Engineer: The target is a bacterial MIP18 family-like domain-containing protein: MFGFKKKQDSELLKEAIINALRGVYDPEIPVNIYDLGLIYDVSIDDNAHVLIQMTLTTPGCPVAQTFPGTVEQAVNQVEGVSDCTVELVWEPPWSQERMTEAARLELGIFY

The starting nanobody, numbered sequentially along its chain, is: EVQLVESGGGLVQAGGSLRLSCVASGIDFRRLVNAWYRQPPGNERDWVATIGIKKTRYADSVKGRFTVSRDNAKNTLYLQMNSLEPEDTATYYCWDILRQIWGQGTLVTVSS

The two are predicted to dock like this:
Amino acid sequence: MFGFKKKQDSELLKEAIINALRGVYDPEIPVNIYDLGLIYDVSIDDNAHVLIQMTLTTPGCPVAQTFPGTVEQAVNQVEGVSDCTVELVWEPPWSQERMTEAARLELGIFY
Amino acid sequence: EVQLVESGGGLVQAGGSLRLSCVASGIDFRRLVNAWYRQPPGNERDWVATIGIKKTRYADSVKGRFTVSRDNAKNTLYLQMNSLEPEDTATYYCWDILRQIWGQGTLVTVSS
Repeated sequence: MFGFKKKQDSELLKEAIINALRGVYDPEIPVNIYDLGLIYDVSIDDNAHVLIQMTLTTPGCPVAQTFPGTVEQAVNQVEGVSDCTVELVWEPPWSQERMTEAARLELGIFY
Repeated sequence: EVQLVESGGGLVQAGGSLRLSCVASGIDFRRLVNAWYRQPPGNERDWVATIGIKKTRYADSVKGRFTVSRDNAKNTLYLQMNSLEPEDTATYYCWDILRQIWGQGTLVTVSS
């Protein structure tokens, strides 16, 4: 039981991180950042250091200077996470096609 | 096709007021999430304000002087600018966050 439990713990940690991200909301759009499609990658190394690559919807807004810290704080509160670093990336640029269908329905946007 | 058209810019003396409009066409615009930006002469485009579905945010330089509002019946967003200063001189742009499109801009000139 204990061997496969280690693999299960790694998958459970990533799921917990994703759930934490679903608790973080975009400052302008009332959708969590995961369903909005802002998260481009979640990587966890052997020491439970988490690297999140993400983007933002609003270029040049001062929120970009503080929002990565908000995301880092939310992920750092997940049990089993040693540290979290958020990298803002701008390629590919965000577009509404990155939203999940559930997010579009939640916003009432049926394009 | 969605288009954003700004209007209401012009020349105004310091201390004065203007109201800018941003009219959307081409879709049902009732759930618009928009931002206002401005580009002073010779400078980069700066964020001014965002009107979201539940929350409105302002740049520190305009808080208390500028107000964003929405008229869903007219598919129009407004930027009410009070206590204008020469530093507010810029071309003002409306921007649709969801569709990532810009309007053509409207020039505001504040004379001393």

All structures and outcomes here are computed rather than measured, with each change judged by a structure prediction model's score for the interface.

The first trial makes R99W and Q100M in the binder's CDR3. What happens?

Analyst: Binder Arg99 grazes target Gln96, while Gln100 hydrogen-bonds to the target's Thr57 backbone and rests against its Trp94. The pair is far inferior by the score, and the binder has no reliable placement. Methionine cannot reproduce glutamine's side-chain hydrogen bond, which may contribute. The starting design remains the parent sequence.

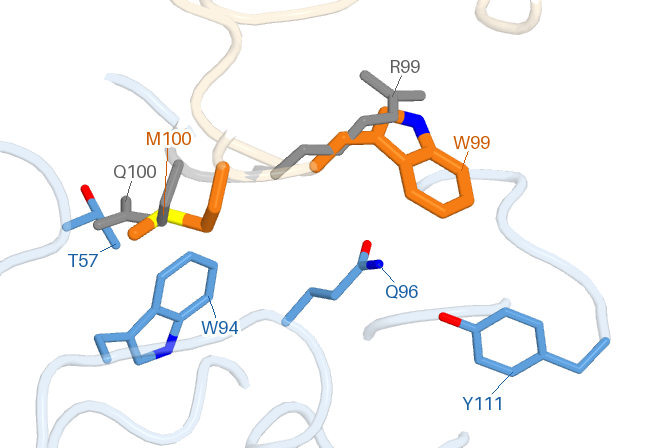
R99W and Q100M are shown near target Thr57, Trp94 and Gln96, with old side chains gray, new ones orange and target residues blue. Dashes in these pictures mark polar contacts in a single prediction; a bond that most other predictions lack is treated as absent in the text.

Engineer: What about R57K in CDR2 with L98F in CDR3?

Analyst: Binder Arg57 touches target Pro27 and hydrogen-bonds to its backbone, and Leu98 lies against target Ile109. These replacements are predicted to weaken binding, leaving the docking uncertain. Charge and hydrophobicity are conserved, so side-chain shape may matter at either position.

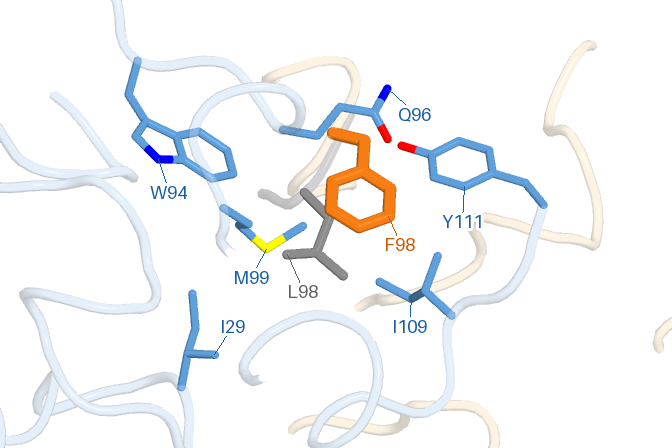
L98F is shown among target Trp94, Met99 and Ile109.

Engineer: And I53V in CDR2 with I97E in CDR3?

Analyst: Binder Ile53 meets target Pro30, and Ile97 meets target Glu28 and Ile29. By the score this is far inferior, and no dependable complex emerges. A carboxylate probably sits poorly beside an acidic residue and a hydrophobic one, though the shorter valine could also contribute.

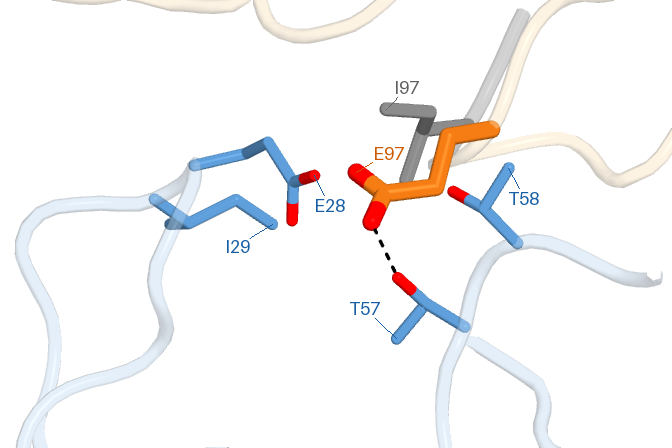
I97E is shown beside target Glu28, Ile29 and Thr57.

Engineer: How does R57H with Q100M fare?

Analyst: The original binder residues hydrogen-bond to the target backbone at Pro27 and Thr57, respectively. Predicted binding weakens sharply, and the orientation is unresolved. Disturbing both polar contacts at once is a plausible cause.

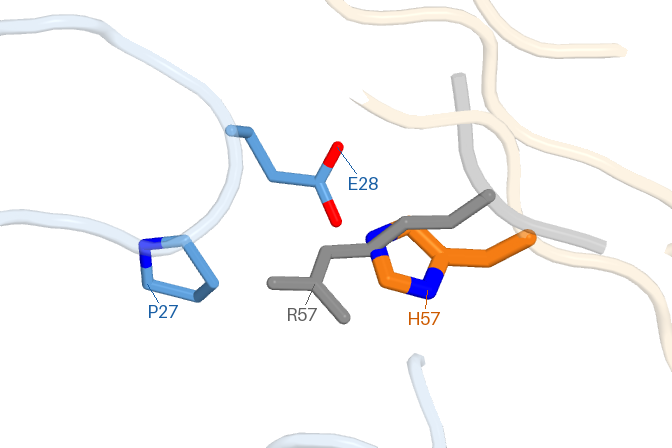
R57H is shown with target Pro27 and Glu28.

Engineer: What do G52F and R57N, both in CDR2, do?

Analyst: Binder Gly52 only brushes target Glu28, next to the Pro27 that Arg57 holds. The variant is inferior by the score, with no trustworthy geometry. A phenyl ring may crowd this target loop, or asparagine may be too short to reach it.

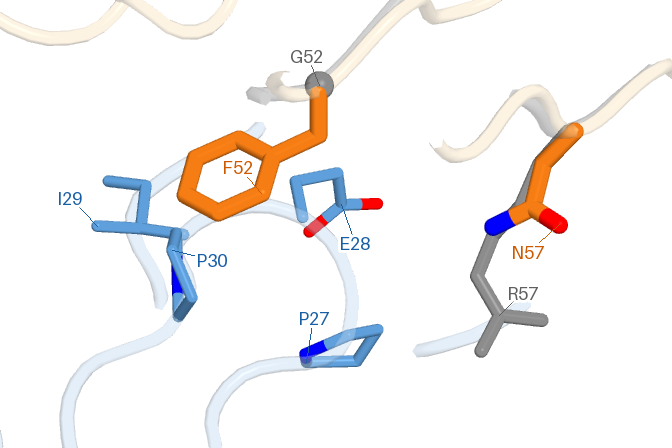
G52F and R57N are overlaid on the earlier pose, near target Pro27 through Pro30.

Engineer: How about D28N in CDR1 with I97L?

Analyst: Binder Asp28 has no consistent partner, while Ile97 touches target Glu28 and Ile29. The pair is predicted to strengthen binding and enters the parent sequence. Binder Leu97 fits against target Ile29, Thr57 and Trp94, and binder Asn28 still lacks a steady contact. Elsewhere, binder Arg57 gains a salt bridge to target Glu28, Leu98 a backbone hydrogen bond to target Gln96, and Trp102 contact with target Pro59. Leucine branches farther from the backbone, which may suit this largely nonpolar patch, although neither replacement is tested alone.

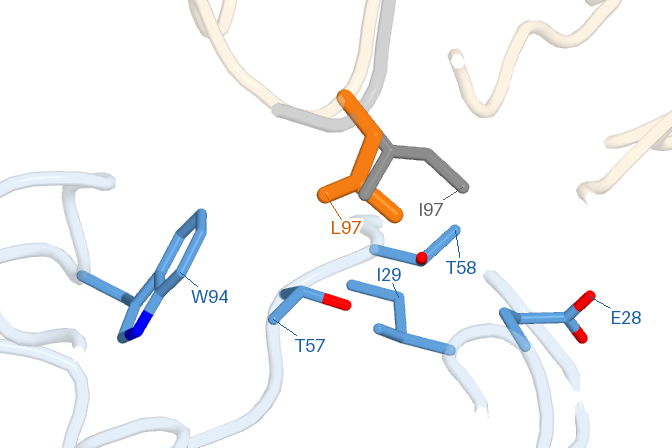
I97L is shown among target Ile29, Thr57 and Trp94.

Engineer: What follows from R31N in CDR1 with R57L?

Analyst: Binder Arg31 makes no lasting contact, whereas Arg57 now bonds to both target Pro27 and Glu28. The result is far inferior by the score and cannot be placed with confidence. Leucine can make neither polar interaction, and apparently nothing in this variant compensates.

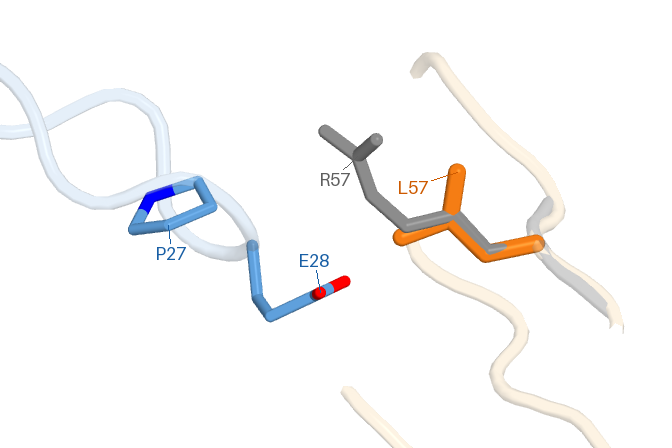
R57L is overlaid on the earlier pose beside target Pro27 and Glu28.

Engineer: And V33S in CDR1 with W95I in CDR3?

Analyst: Binder Val33 skims target Glu28 and Ile29, and Trp95 covers target Thr58 and Pro59. Binding is expected to weaken greatly, with no clear arrangement of the chains. Both side chains shrink, so lost nonpolar surface is a likely factor.

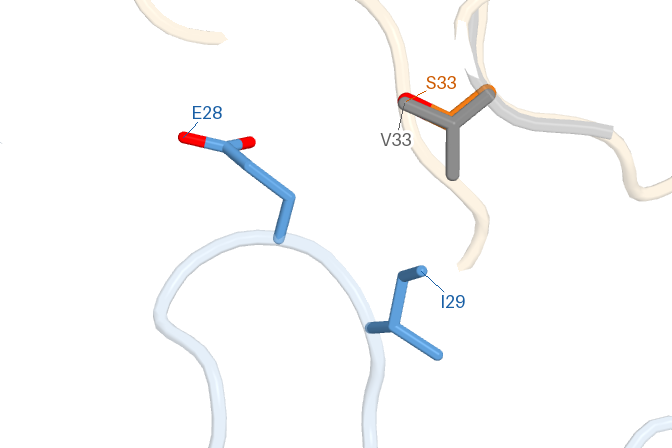
V33S is overlaid on the earlier pose near target Glu28 and Ile29.

Engineer: What does W95H with R99S give?

Analyst: Binder Trp95 lies over target Thr58 and Pro59, while Arg99 hardly reaches target Gln96. This trial is far inferior by the score, and its contacts are uncertain. Histidine's smaller, more polar ring may substitute poorly for the indole, but serine's effect cannot be separated.

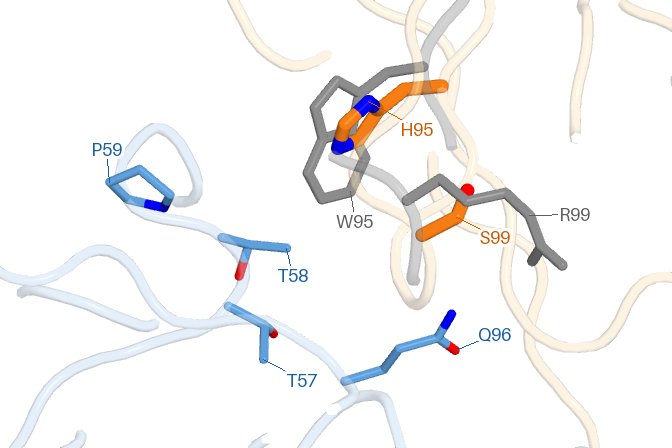
W95H and R99S are shown with target Thr58, Pro59 and Gln96.

Engineer: Suppose the replacements are V33Y and L97V?

Analyst: Binder Val33 sits at the edge of target Glu28 and Ile29, and Leu97 spans target Ile29, Thr57 and Trp94. Modelled binding weakens. Tyr33 reaches target Ile29, Pro30 and Leu107, and binder Thr50 meets target Glu28, but Val97 keeps only target Thr57. The binder also loses Arg57's salt bridge, Leu98's backbone hydrogen bond and Trp95's contact with target Thr58. Those losses seem to outweigh the added packing.

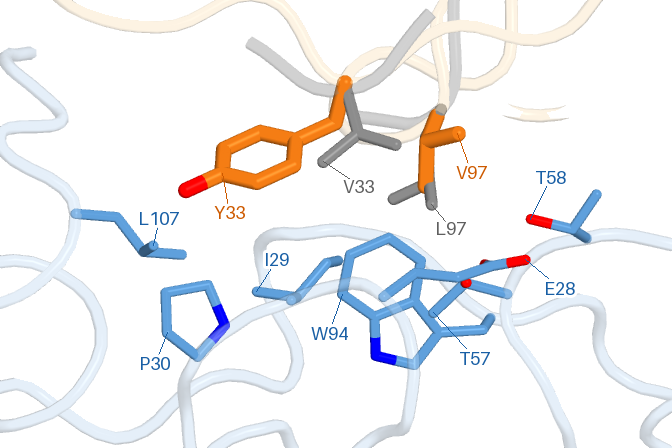
V33Y and L97V are shown among target Ile29, Pro30, Thr57, Trp94 and Leu107.

Engineer: What about R57S with Q100G?

Analyst: Binder Arg57 engages target Pro27 and Glu28, and Gln100 engages target Thr57 and Trp94. The score rates this far inferior, and no convincing pose appears. Serine is short and glycine has no side chain, so both sets of contacts probably disappear.

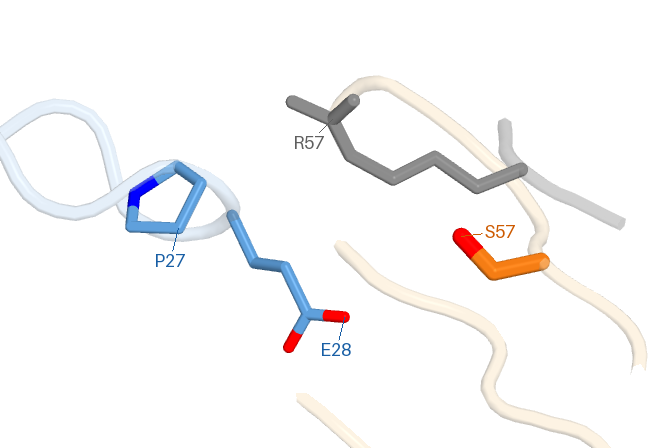
R57S is shown next to target Pro27 and Glu28.

Engineer: And V33N with W95Y?

Analyst: Binder Val33 lightly touches target Glu28 and Ile29, and Trp95 rests on target Thr58 and Pro59. The prediction is much weaker binding, without a settled orientation. Even tyrosine may not replace tryptophan's broad surface, although each replacement of Trp95 so far comes with a second change.

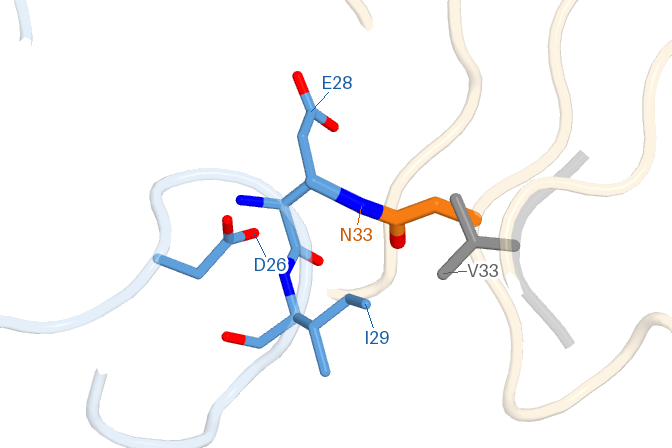
V33N is shown near target Asp26, Glu28 and Ile29.

Engineer: How does I53G with R57L fare?

Analyst: Binder Ile53 leans on target Pro30, and Arg57 bonds to target Pro27 and Glu28. This variant is superior by the score and becomes the parent sequence. The binder shifts: Gly53 forms a backbone-to-backbone hydrogen bond with target Leu107, and Leu57 lies along target Glu28, Ile29 and Pro30. Binder Val33 gains target Leu107 and Ile109. In the framework, Tyr37 trades its contacts with target Pro59 for a hydrogen bond to target Glu28, and Trp47 leaves target Cys61.

Since R57L is far inferior when paired with R31N, context matters. Removing the side chain at binder position 53 may permit a new seating in which leucine is useful.

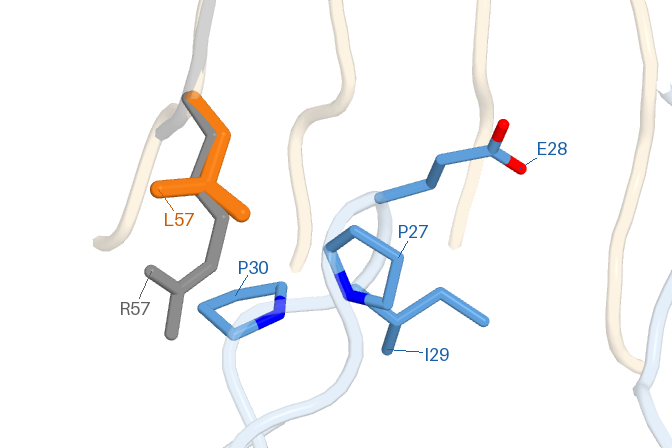
R57L is shown near target Pro27 through Pro30, with the old binder overlaid on the new pose.

Engineer: What happens with L32S in CDR1 and G52A?

Analyst: Binder Leu32 has no stable target contact, and Gly52 now just brushes target Glu106 and Leu107. Predicted binding strengthens, so both replacements join the parent sequence. Ala52 nestles against target Pro30 and Leu107, suggesting that its methyl group fills a small hydrophobic gap. Binder Ser32 finds no steady partner, so contacts do not explain any share it has.

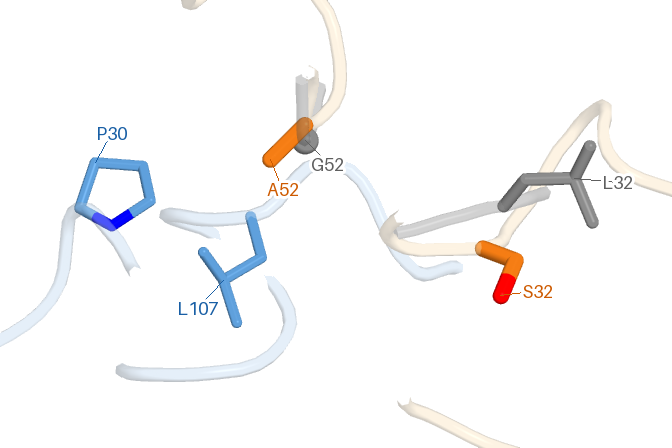
G52A and L32S are shown with target Pro30 and Leu107.

Engineer: How about G53M with L98R?

Analyst: Binder Gly53 bonds to the target's Leu107 backbone. Binder Leu98 touches target Gln96 and Ile109, with a backbone hydrogen bond to the former. The pair is far inferior by the score. Met53 meets target Gly108 and Phe110, and Arg98 retains leucine's neighbors, but both hydrogen bonds vanish. The longer side chains may prevent close backbone approach.

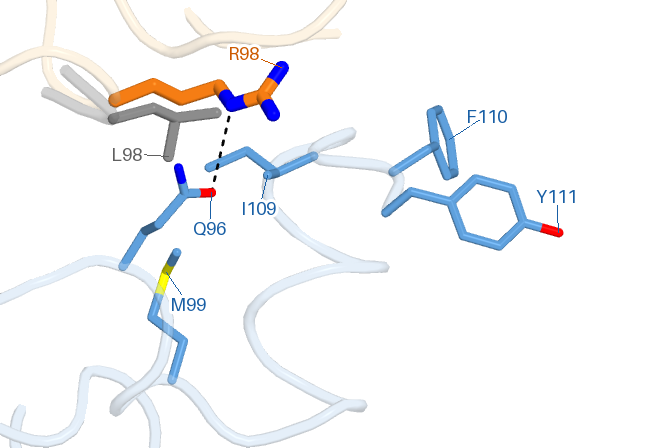
L98R is shown among target Gln96, Met99 and Ile109.

Engineer: And L97V with L98R?

Analyst: Binder Leu97 contacts target Ile29, Thr57 and Trp94, and Leu98 contacts target Gln96 and Ile109. Binding is predicted to weaken greatly. Val97 loses target Thr57, and Arg98 touches only target Gln96, without the hydrogen bond. Binder Val33 moves from target Leu107 and Ile109 to Ile29, and both it and binder Arg31 gain backbone hydrogen bonds to target Gln96, while Gly53 loses its bond to target Leu107. Shortening one leucine and replacing the other with a charge probably unsettles the hydrophobic fit.

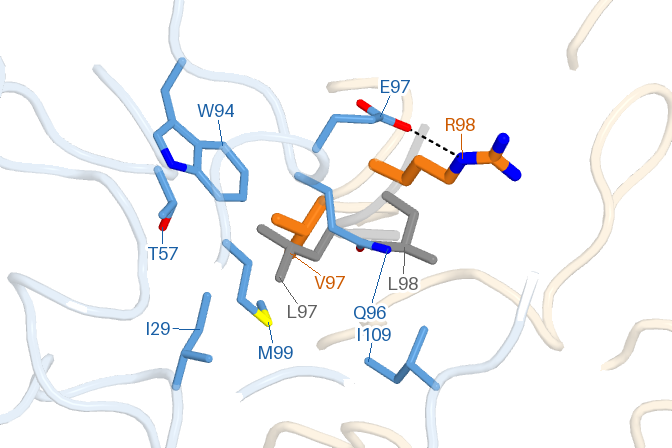
L97V and L98R are shown near target Ile29, Thr57, Trp94, Gln96 and Ile109.

Engineer: Which design is best overall?

Analyst: It carries D28N, L32S, G52A, I53G, R57L and I97L, has a confidently predicted interface, and is far superior to the start by the score: EVQLVESGGGLVQAGGSLRLSCVASGINFRRSVNAWYRQPPGNERDWVATIAGKKTLYADSVKGRFTVSRDNAKNTLYLQMNSLEPEDTATYYCWDLLRQIWGQGTLVTVSS

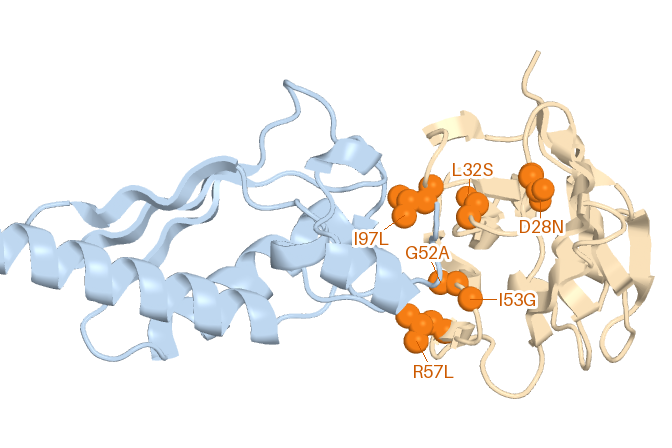
The whole final complex shows the target in pale blue and the binder in pale orange, with side chains that differ from the start as orange spheres.

Engineer: What does this target want from a binder?

Analyst: The predictions favor close nonpolar packing supported by backbone hydrogen bonds. In CDR3, that means Leu97 against target Ile29, Thr57 and Trp94, Leu98 against target Gln96 and Ile109, and Gln100 bonding to target Thr57. In CDR2, they favor small Ala52 and Gly53 beside target Leu107, with Leu57, in that setting, along target Glu28 through Pro30. Binder Val33 adds hydrophobic contact, Tyr37 and Thr50 hydrogen-bond to target Glu28, and Lys55 forms a salt bridge with target Glu106.

They disfavor bulk at binder positions 52 and 53, valine at 97, charge at 97 or 98, and replacing Val33, Trp95 or Gln100, though each of these cautions rests on paired replacements.